Side-chain changes in a minibinder against an NTF2 family protein

The target is a nuclear transport factor 2 (NTF2) family protein from Pseudomonadota, and the sequence here may be just one domain of it. Its binding site is made largely of loops, with some helix and strand, and mixes hydrophobic side chains with charged ones.

Target sequence: MCKNFVRDWLGTYSTGDLDGCMASYADDAVFEDPIFGERVEGKDAIRKAFSGFFFSGVTKLRFLDWDGGPDGGAVQWEWTAKWGPDRTFLGFDASNKTFTVRGTTVLKLRAGKIVHQTDYWDARNALSQIGAI

The starting design is an 86-residue minibinder: GLKAMMLVILILQAYVAKKNGVITEKELNKIQRKVSRDNKDFFKSLSDEELRKYLKLQKDLIIELVANGGKLSAEIIQAFVEAVRS

Folding the sequences together gives this model.
Amino acid sequence: MCKNFVRDWLGTYSTGDLDGCMASYADDAVFEDPIFGERVEGKDAIRKAFSGFFFSGVTKLRFLDWDGGPDGGAVQWEWTAKWGPDRTFLGFDASNKTFTVRGTTVLKLRAGKIVHQTDYWDARNALSQIGAI
Amino acid sequence: GLKAMMLVILILQAYVAKKNGVITEKELNKIQRKVSRDNKDFFKSLSDEELRKYLKLQKDLIIELVANGGKLSAEIIQAFVEAVRS
């Protein structure tokens, strides 16, 4: 059953359903992204961070696999980002570019809620695909 | 390196100018895109570790700038210099 939860949660990124996404989080959840060196503590702070980045209308995540159980695990996904004119990504020119990269999220779950999330993805590959490097 | 430090400082100065109303969001975006295109070979030459440090430092300094109302202290700038040199 946790595979369906993880698939549905991941799907909220692609549909832009921020409320549905946040319903999956415990109030004291922690989000980490080592690529950005980011640590965000608390559901309200996570909502704010996600609204400005993942839920800005440029994220599509495709579920690939889940390896875990009711206490947590790892989900593999594919991230496609499509950029319009006059846009940047990570401070680099992304205008009219698309990238598709693999990533993994490590989750810790408690009572059917996310209590810890760490995202790993291939930033060099993404930047290479948009021609920034 | 020194060039990475100079590029991040240039971008941070553009963010300060935008915050203070000296340039628009569109002008800030144009500056970022130009720096990206003009220095593509430099960015391509970075190791994975160097690129990660650049991205992290730039993000941390922009967050600090926003938190401090568009001001960066000399101490924060010096910490950036030291992080880029290591």
């Amino acid at each position: 059953m946790c595979k369906n939860f993880v698939r549905d949660w991941l799907g909220t990124y692609s549909t832009g359903d921020l409320d549905g996404c946040m319903a999956s989080y415990a109030d004291d959840a922690v989000f980490e992204d080592p690529i950005f060196g980011e640590r965000v503590e608390g559901k309200d702070a996570i909502r704010k961070a996600f609204s400005g980045f993942f839920f800005s209308g440029v994220t599509k995540l495709r579920f690939l696999d889940w390896d875990g159980g009711p206490d947590g695990g790892a989900v593999q996904w594919e991230w496609t980002a499509k950029w319009g004119p006059d846009r940047t990504f990570l401070g680099f020119d992304a205008s009219n570019k698309t990238f598709t990269v693999r990533g993994t999220t490590v989750l810790k779950l408690r009572a059917g809620k996310i209590v810890h999330q760490t995202d790993y993805w291939d930033a060099r590959n993404a930047l290479s695909q948009i021609g920034a490097i | 390196g020194l060039k990475a430090m100079m590029l991040v400082i240039l971008i941070l100065q553009a963010y300060v100018a935008k915050k203070n109303g000296v340039i628009t969001e569109k002008e800030l975006n144009k500056i970022q895109r130009k720096v990206s295109r003009d220095n593509k070979d430099f960015f391509k030459s970075l190791s994975d570790e160097e690129l990660r440090k650049y991205l992290k430092l730039q993000k941390d300094l922009i967050i600090e700038l926003v938190a401090n109302g568009g001001k960066l202290s000399a101490e924060i700038i010096q910490a950036f210099v030291e992080a880029v040199r290591s």

Every structure here is predicted, and every statement about binding is inferred from those predictions, with nothing measured.

At the outset, binder helix 2 lies along target D86, F92 and D93 and reaches target G131 and I133 at the end of the chain. The following loop and helix 3 meet target R124, L127, L90, F92 and E38. Each step makes a substitution in the parent sequence, meaning the best design so far, and is judged against it.

The first step is L55H, in binder helix 3, where the leucine rests against target L90 and F92. The L55H variant is predicted to bind less tightly than the parent sequence. It has no reliable placement on the target, so the histidine's contacts are unknown. A polar ring is probably a poor replacement for an aliphatic side chain among these hydrophobic neighbours.

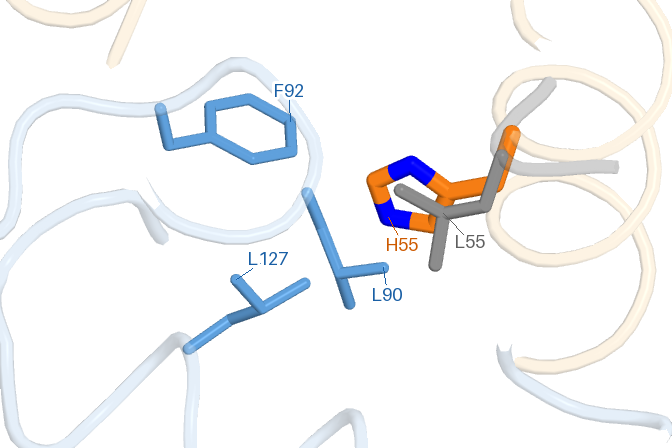
L55H with target L90, F92 and L127, showing the old side chain in gray, the new one in orange and target residues in blue. These views use one predicted model apiece and draw its polar contacts as dashes; the text counts only contacts that most of the models share.

L46F changes the loop between binder helices 2 and 3, where L46 makes a backbone hydrogen bond to target R124. The computed verdict on L46F is reduced binding, and leucine stays. The variant's binding geometry is uncertain. Phenylalanine has the same backbone atoms, so any harm to that bond would be indirect, perhaps through the larger ring shifting the loop.

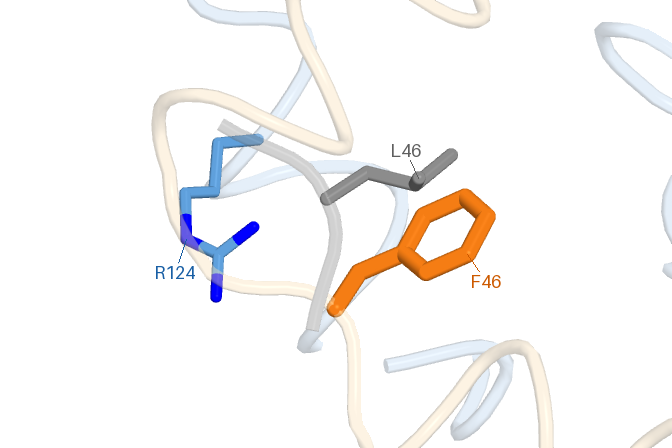
L46F with target R124.

L51T replaces a helix 3 leucine that lies against target R124 and L127. The modelled interface after L51T is plausibly less stable, and the substitution is dropped. No trustworthy contacts emerge for threonine. It is shorter, more polar and less comfortable in a helix, so it may fail to cover target L127 and the hydrocarbon stem of R124.

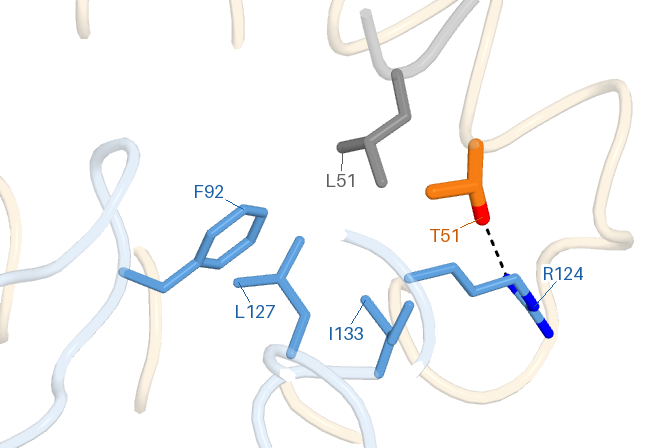
L51T with target F92, R124, L127 and I133.

L55F puts an aromatic side chain in place of the binder leucine that touches target L90 and F92. What L55F does in the prediction, basically, is reduce binding. The complex is too uncertain to show where the ring goes. Since histidine and phenylalanine both lose here, hydrophobicity alone seems insufficient, and the spot may need leucine's size and shape.

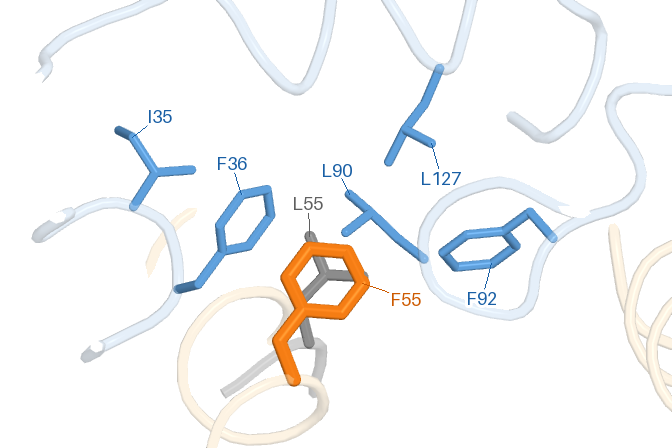
L55F with target I35, F36, L90, F92 and L127.

D48P sits at the start of binder helix 3, where the aspartate forms a salt bridge with target R124. Compared with the parent sequence, D48P is predicted to reduce affinity for the target. The variant settles into no clear arrangement. Proline is often tolerated at the start of a helix, so losing the charge that pairs with the arginine is a reasonable explanation, though a backbone effect is also possible.

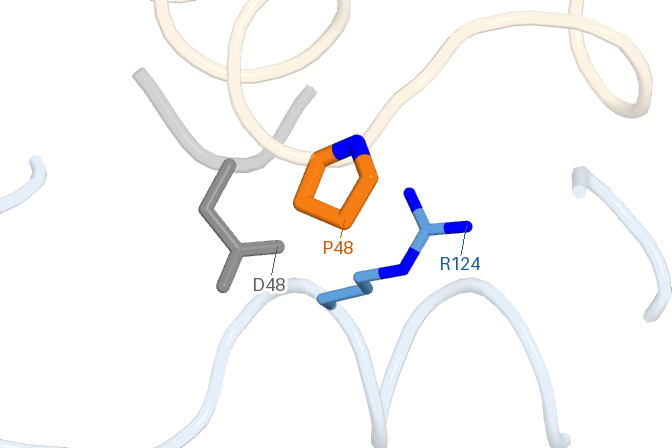
D48P with target R124.

K44Y is near the end of binder helix 2, where the lysine leans on target I133. Were the binder to take on K44Y, the expected result would be a loss of binding, so lysine is retained. The tyrosine cannot be placed with confidence. Its rigid ring may fit beside the target's chain end less easily than a flexible lysine does.

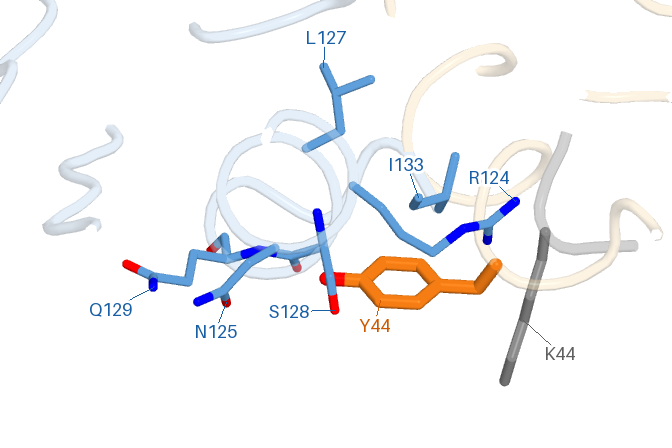
K44Y, overlaid on the parent's pose, with target R124, N125, L127, S128, Q129 and I133.

S36N alters a helix 2 serine that touches target F92 and D93 and hydrogen bonds to the D93 backbone. The modelled complex with the S36N variant holds together less tightly than the parent's. There is no dependable picture of its contacts. Asparagine can also hydrogen bond, but I suspect it needs more room than this close approach to the target loop allows.

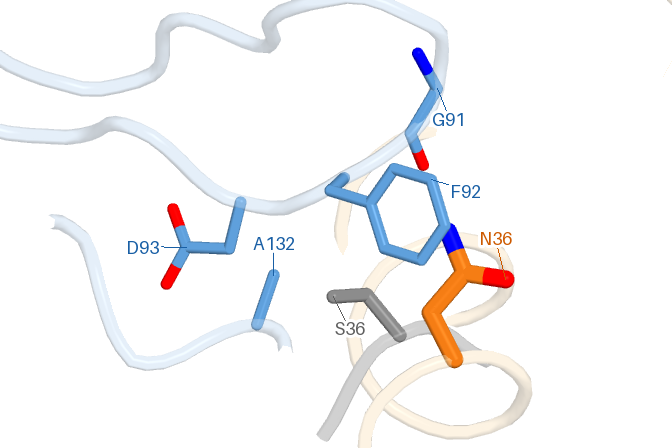
S36N with target G91, F92, D93 and A132.

K56E reverses the charge of a helix 3 lysine that only grazes target F36 and G37. The predicted verdict on K56E is essentially unchanged binding, and the parent sequence keeps its lysine. The glutamate makes no lasting contact with the target. Elsewhere, binder D48 gains packing against target R124, while binder S47 loses its backbone hydrogen bond to that arginine and binder K59 loses its salt bridge with target E38. These shifts may offset one another, or they may count for little in this design.

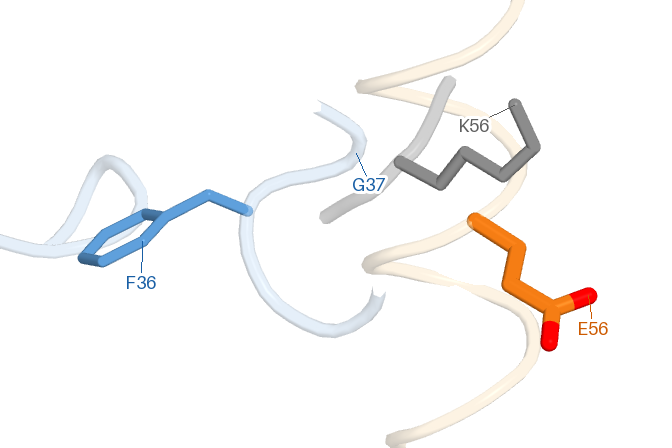
K56E with target F36 and G37.

R52P is also in binder helix 3, at an arginine that lightly brushes target P34 and I35. The predicted interface after R52P is plausibly less stable, so arginine stays. No well-defined complex comes out. With so little direct contact to lose, the likelier cause is the backbone, since proline lacks an amide hydrogen and tends to distort a helix from within.

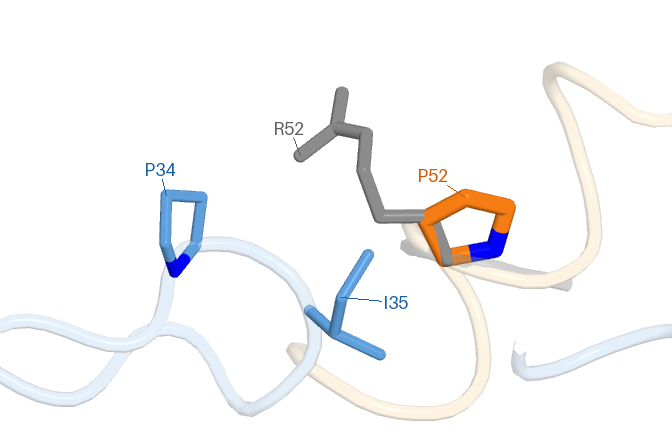
R52P with target P34 and I35.

R33H changes a helix 2 arginine that lies against target D86 and D93 and forms a salt bridge with D86. In short, R33H is computed to reduce binding, leaving the starting design as the parent sequence. The histidine's partners cannot be assigned. It is shorter than arginine and mostly uncharged at neutral pH, which probably suits this acidic loop less well.

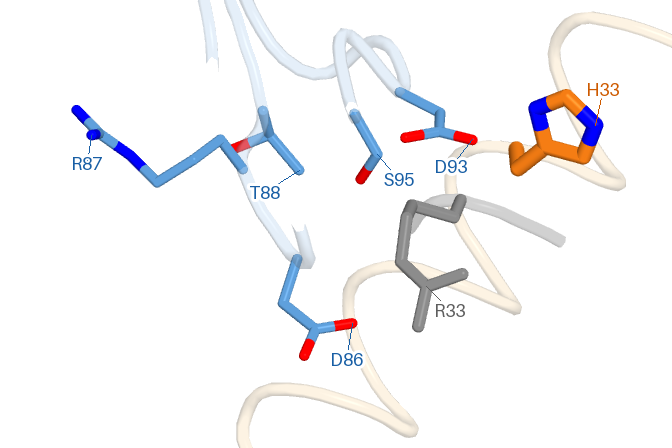
R33H with target D86, R87, T88, D93 and S95.

Q13F is in binder helix 1, where the glutamine has no consistent contact with the target. Compared with the parent sequence, Q13F is predicted to enhance affinity, and it is carried forward. The phenylalanine has no consistent target contact either, so the contacts do not explain the gain. Better packing within the binder is one possibility.

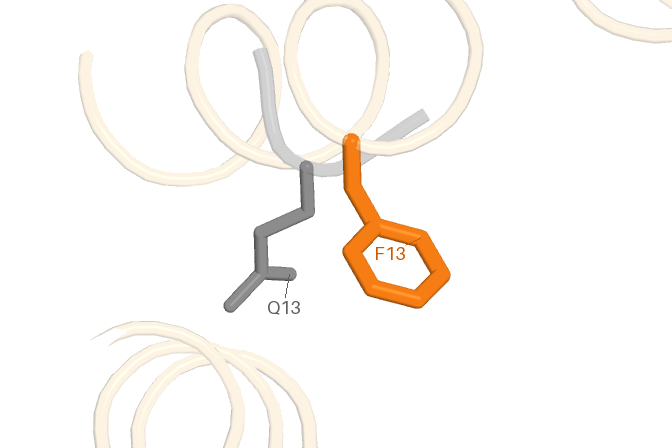
Q13F, with no target residue near enough to draw.

I11S swaps a hydrophobic helix 1 residue for a small polar one, at a position that does not steadily touch the target. With I11S added to the binder, the predicted result is a large improvement in binding, and the parent sequence becomes Q13F+I11S. The serine itself does not engage the target, but other binder residues change their contacts. Q32 gains a hydrogen bond to target T88, Q58 comes to rest on target L90, and K40 moves its packing from target G131 to A132. This suggests that a smaller residue at position 11 lets helices 2 and 3 sit differently, although the mechanism is not established.

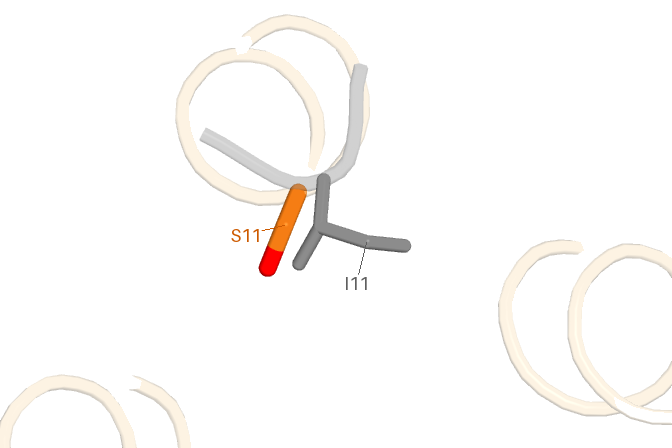
I11S, with no target residue within drawing range.

S45A removes a hydroxyl at the end of binder helix 2, from a serine with no persistent target contact. The S45A variant is predicted to bind far less tightly than the parent sequence and is discarded. Its position on the target is unresolved, and direct contacts do not account for the loss. The hydroxyl might help shape the turn into binder L46 and S47, whose backbones bond to target R124.

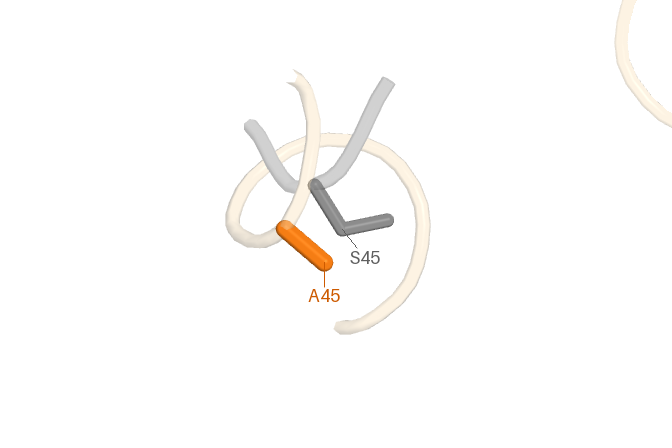
S45A, overlaid on the parent's pose, with no target residue near enough to draw.

A14L enlarges a helix 1 alanine that makes no regular contact with the target. The computed verdict on A14L is improved binding, and the parent sequence becomes Q13F+I11S+A14L. Leucine likewise finds no steady partner on the target, so the contacts offer no explanation. It may fill space between the binder's helices and support the binding face from behind.

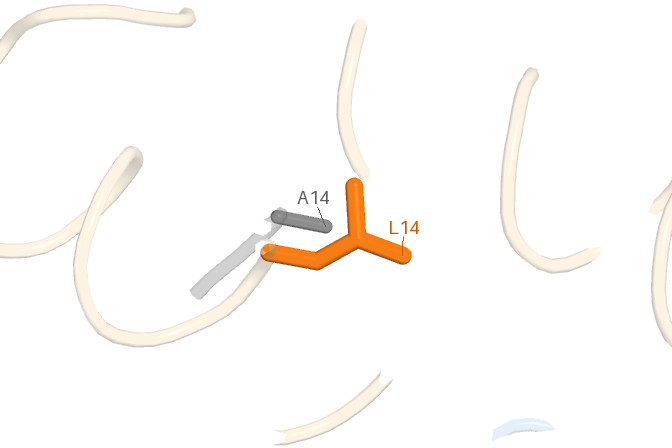
A14L, with no target residue close enough to appear.

S36K puts a long, positive side chain in place of the binder serine that sits against target F92 and D93 and bonds to the D93 backbone. The modelled interface after S36K is plausibly much less stable, and serine stays. The variant has no credible docking from which to read contacts. A lysine near an aspartate sounds attractive, but both larger residues tried here lose, which points to limited space or a need for serine's particular hydrogen bond.

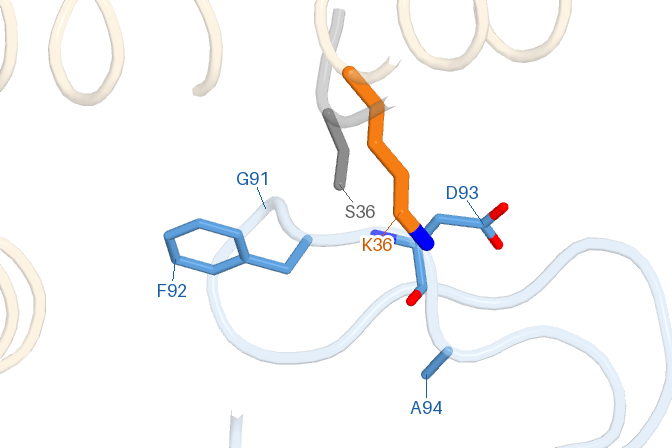
S36K, overlaid on the parent's pose, with target G91, F92, D93 and A94.

Q32N shortens the helix 2 glutamine that hydrogen bonds to target T88. What Q32N does, according to the prediction, is sharply reduce binding, so it is not kept. Where the asparagine would sit on the target is unclear. The same amide on a shorter stem may not reach T88, and asparagine's weaker preference for helices could add to the cost.

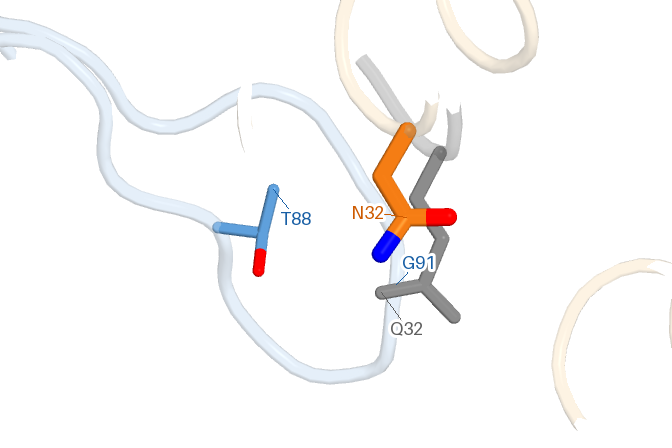
Q32N with target T88 and G91.

The best design overall is I11S+Q13F+A14L, which has a confidently modelled interface and is predicted to bind far better than the start.

Final sequence: GLKAMMLVILSLFLYVAKKNGVITEKELNKIQRKVSRDNKDFFKSLSDEELRKYLKLQKDLIIELVANGGKLSAEIIQAFVEAVRS

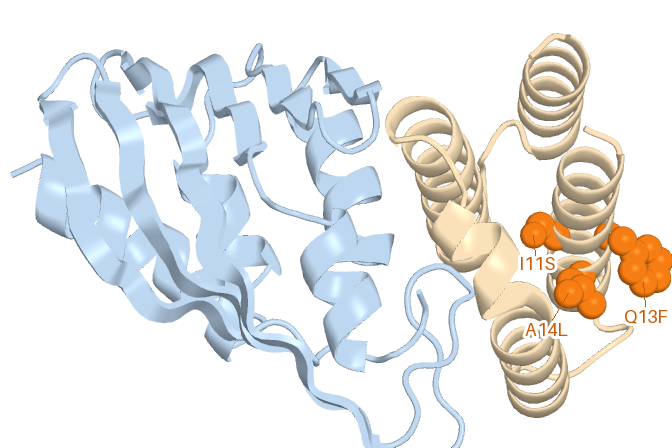
The whole final complex, with the target in pale blue, the binder in pale orange and the side chains of I11S, Q13F and A14L as orange spheres.

So what does this target want? Along binder helix 2, the predictions favor long polar side chains and positive charge facing the acidic loop. In the final model, binder N29 bonds to the backbone of target D86 and binder Q32 to target T88. Binder R33 pairs with both target D86 and D93, and binder R37 also pairs with D93. Position 36 does best with the small serine, while binder K40 and K44 lie along the target's chain end.

For the hydrophobic patch of target F36, L90, F92 and L127, the predictions favor leucines at binder 51 and 55, accompanied by F43 and Y54. Target R124 is met by an acid at binder 48 and the backbone of the preceding loop. The final interface also runs further along helix 3, with binder K59 pairing with target E38, binder E64 with target K48, and binder I62, I63 and V66 adding packing, though none of these positions is tested by substitution.

The predictions disfavor rings at binder 44, 46 and 55, larger residues at 36, shorter ones at 32, 33 and 51, proline at 48 or 52, and removal of the hydroxyl at 45. Every predicted gain comes from helix 1, at positions with no steady target contact. The favored design therefore keeps its contact residues and backs them with serine at 11, phenylalanine at 13 and leucine at 14.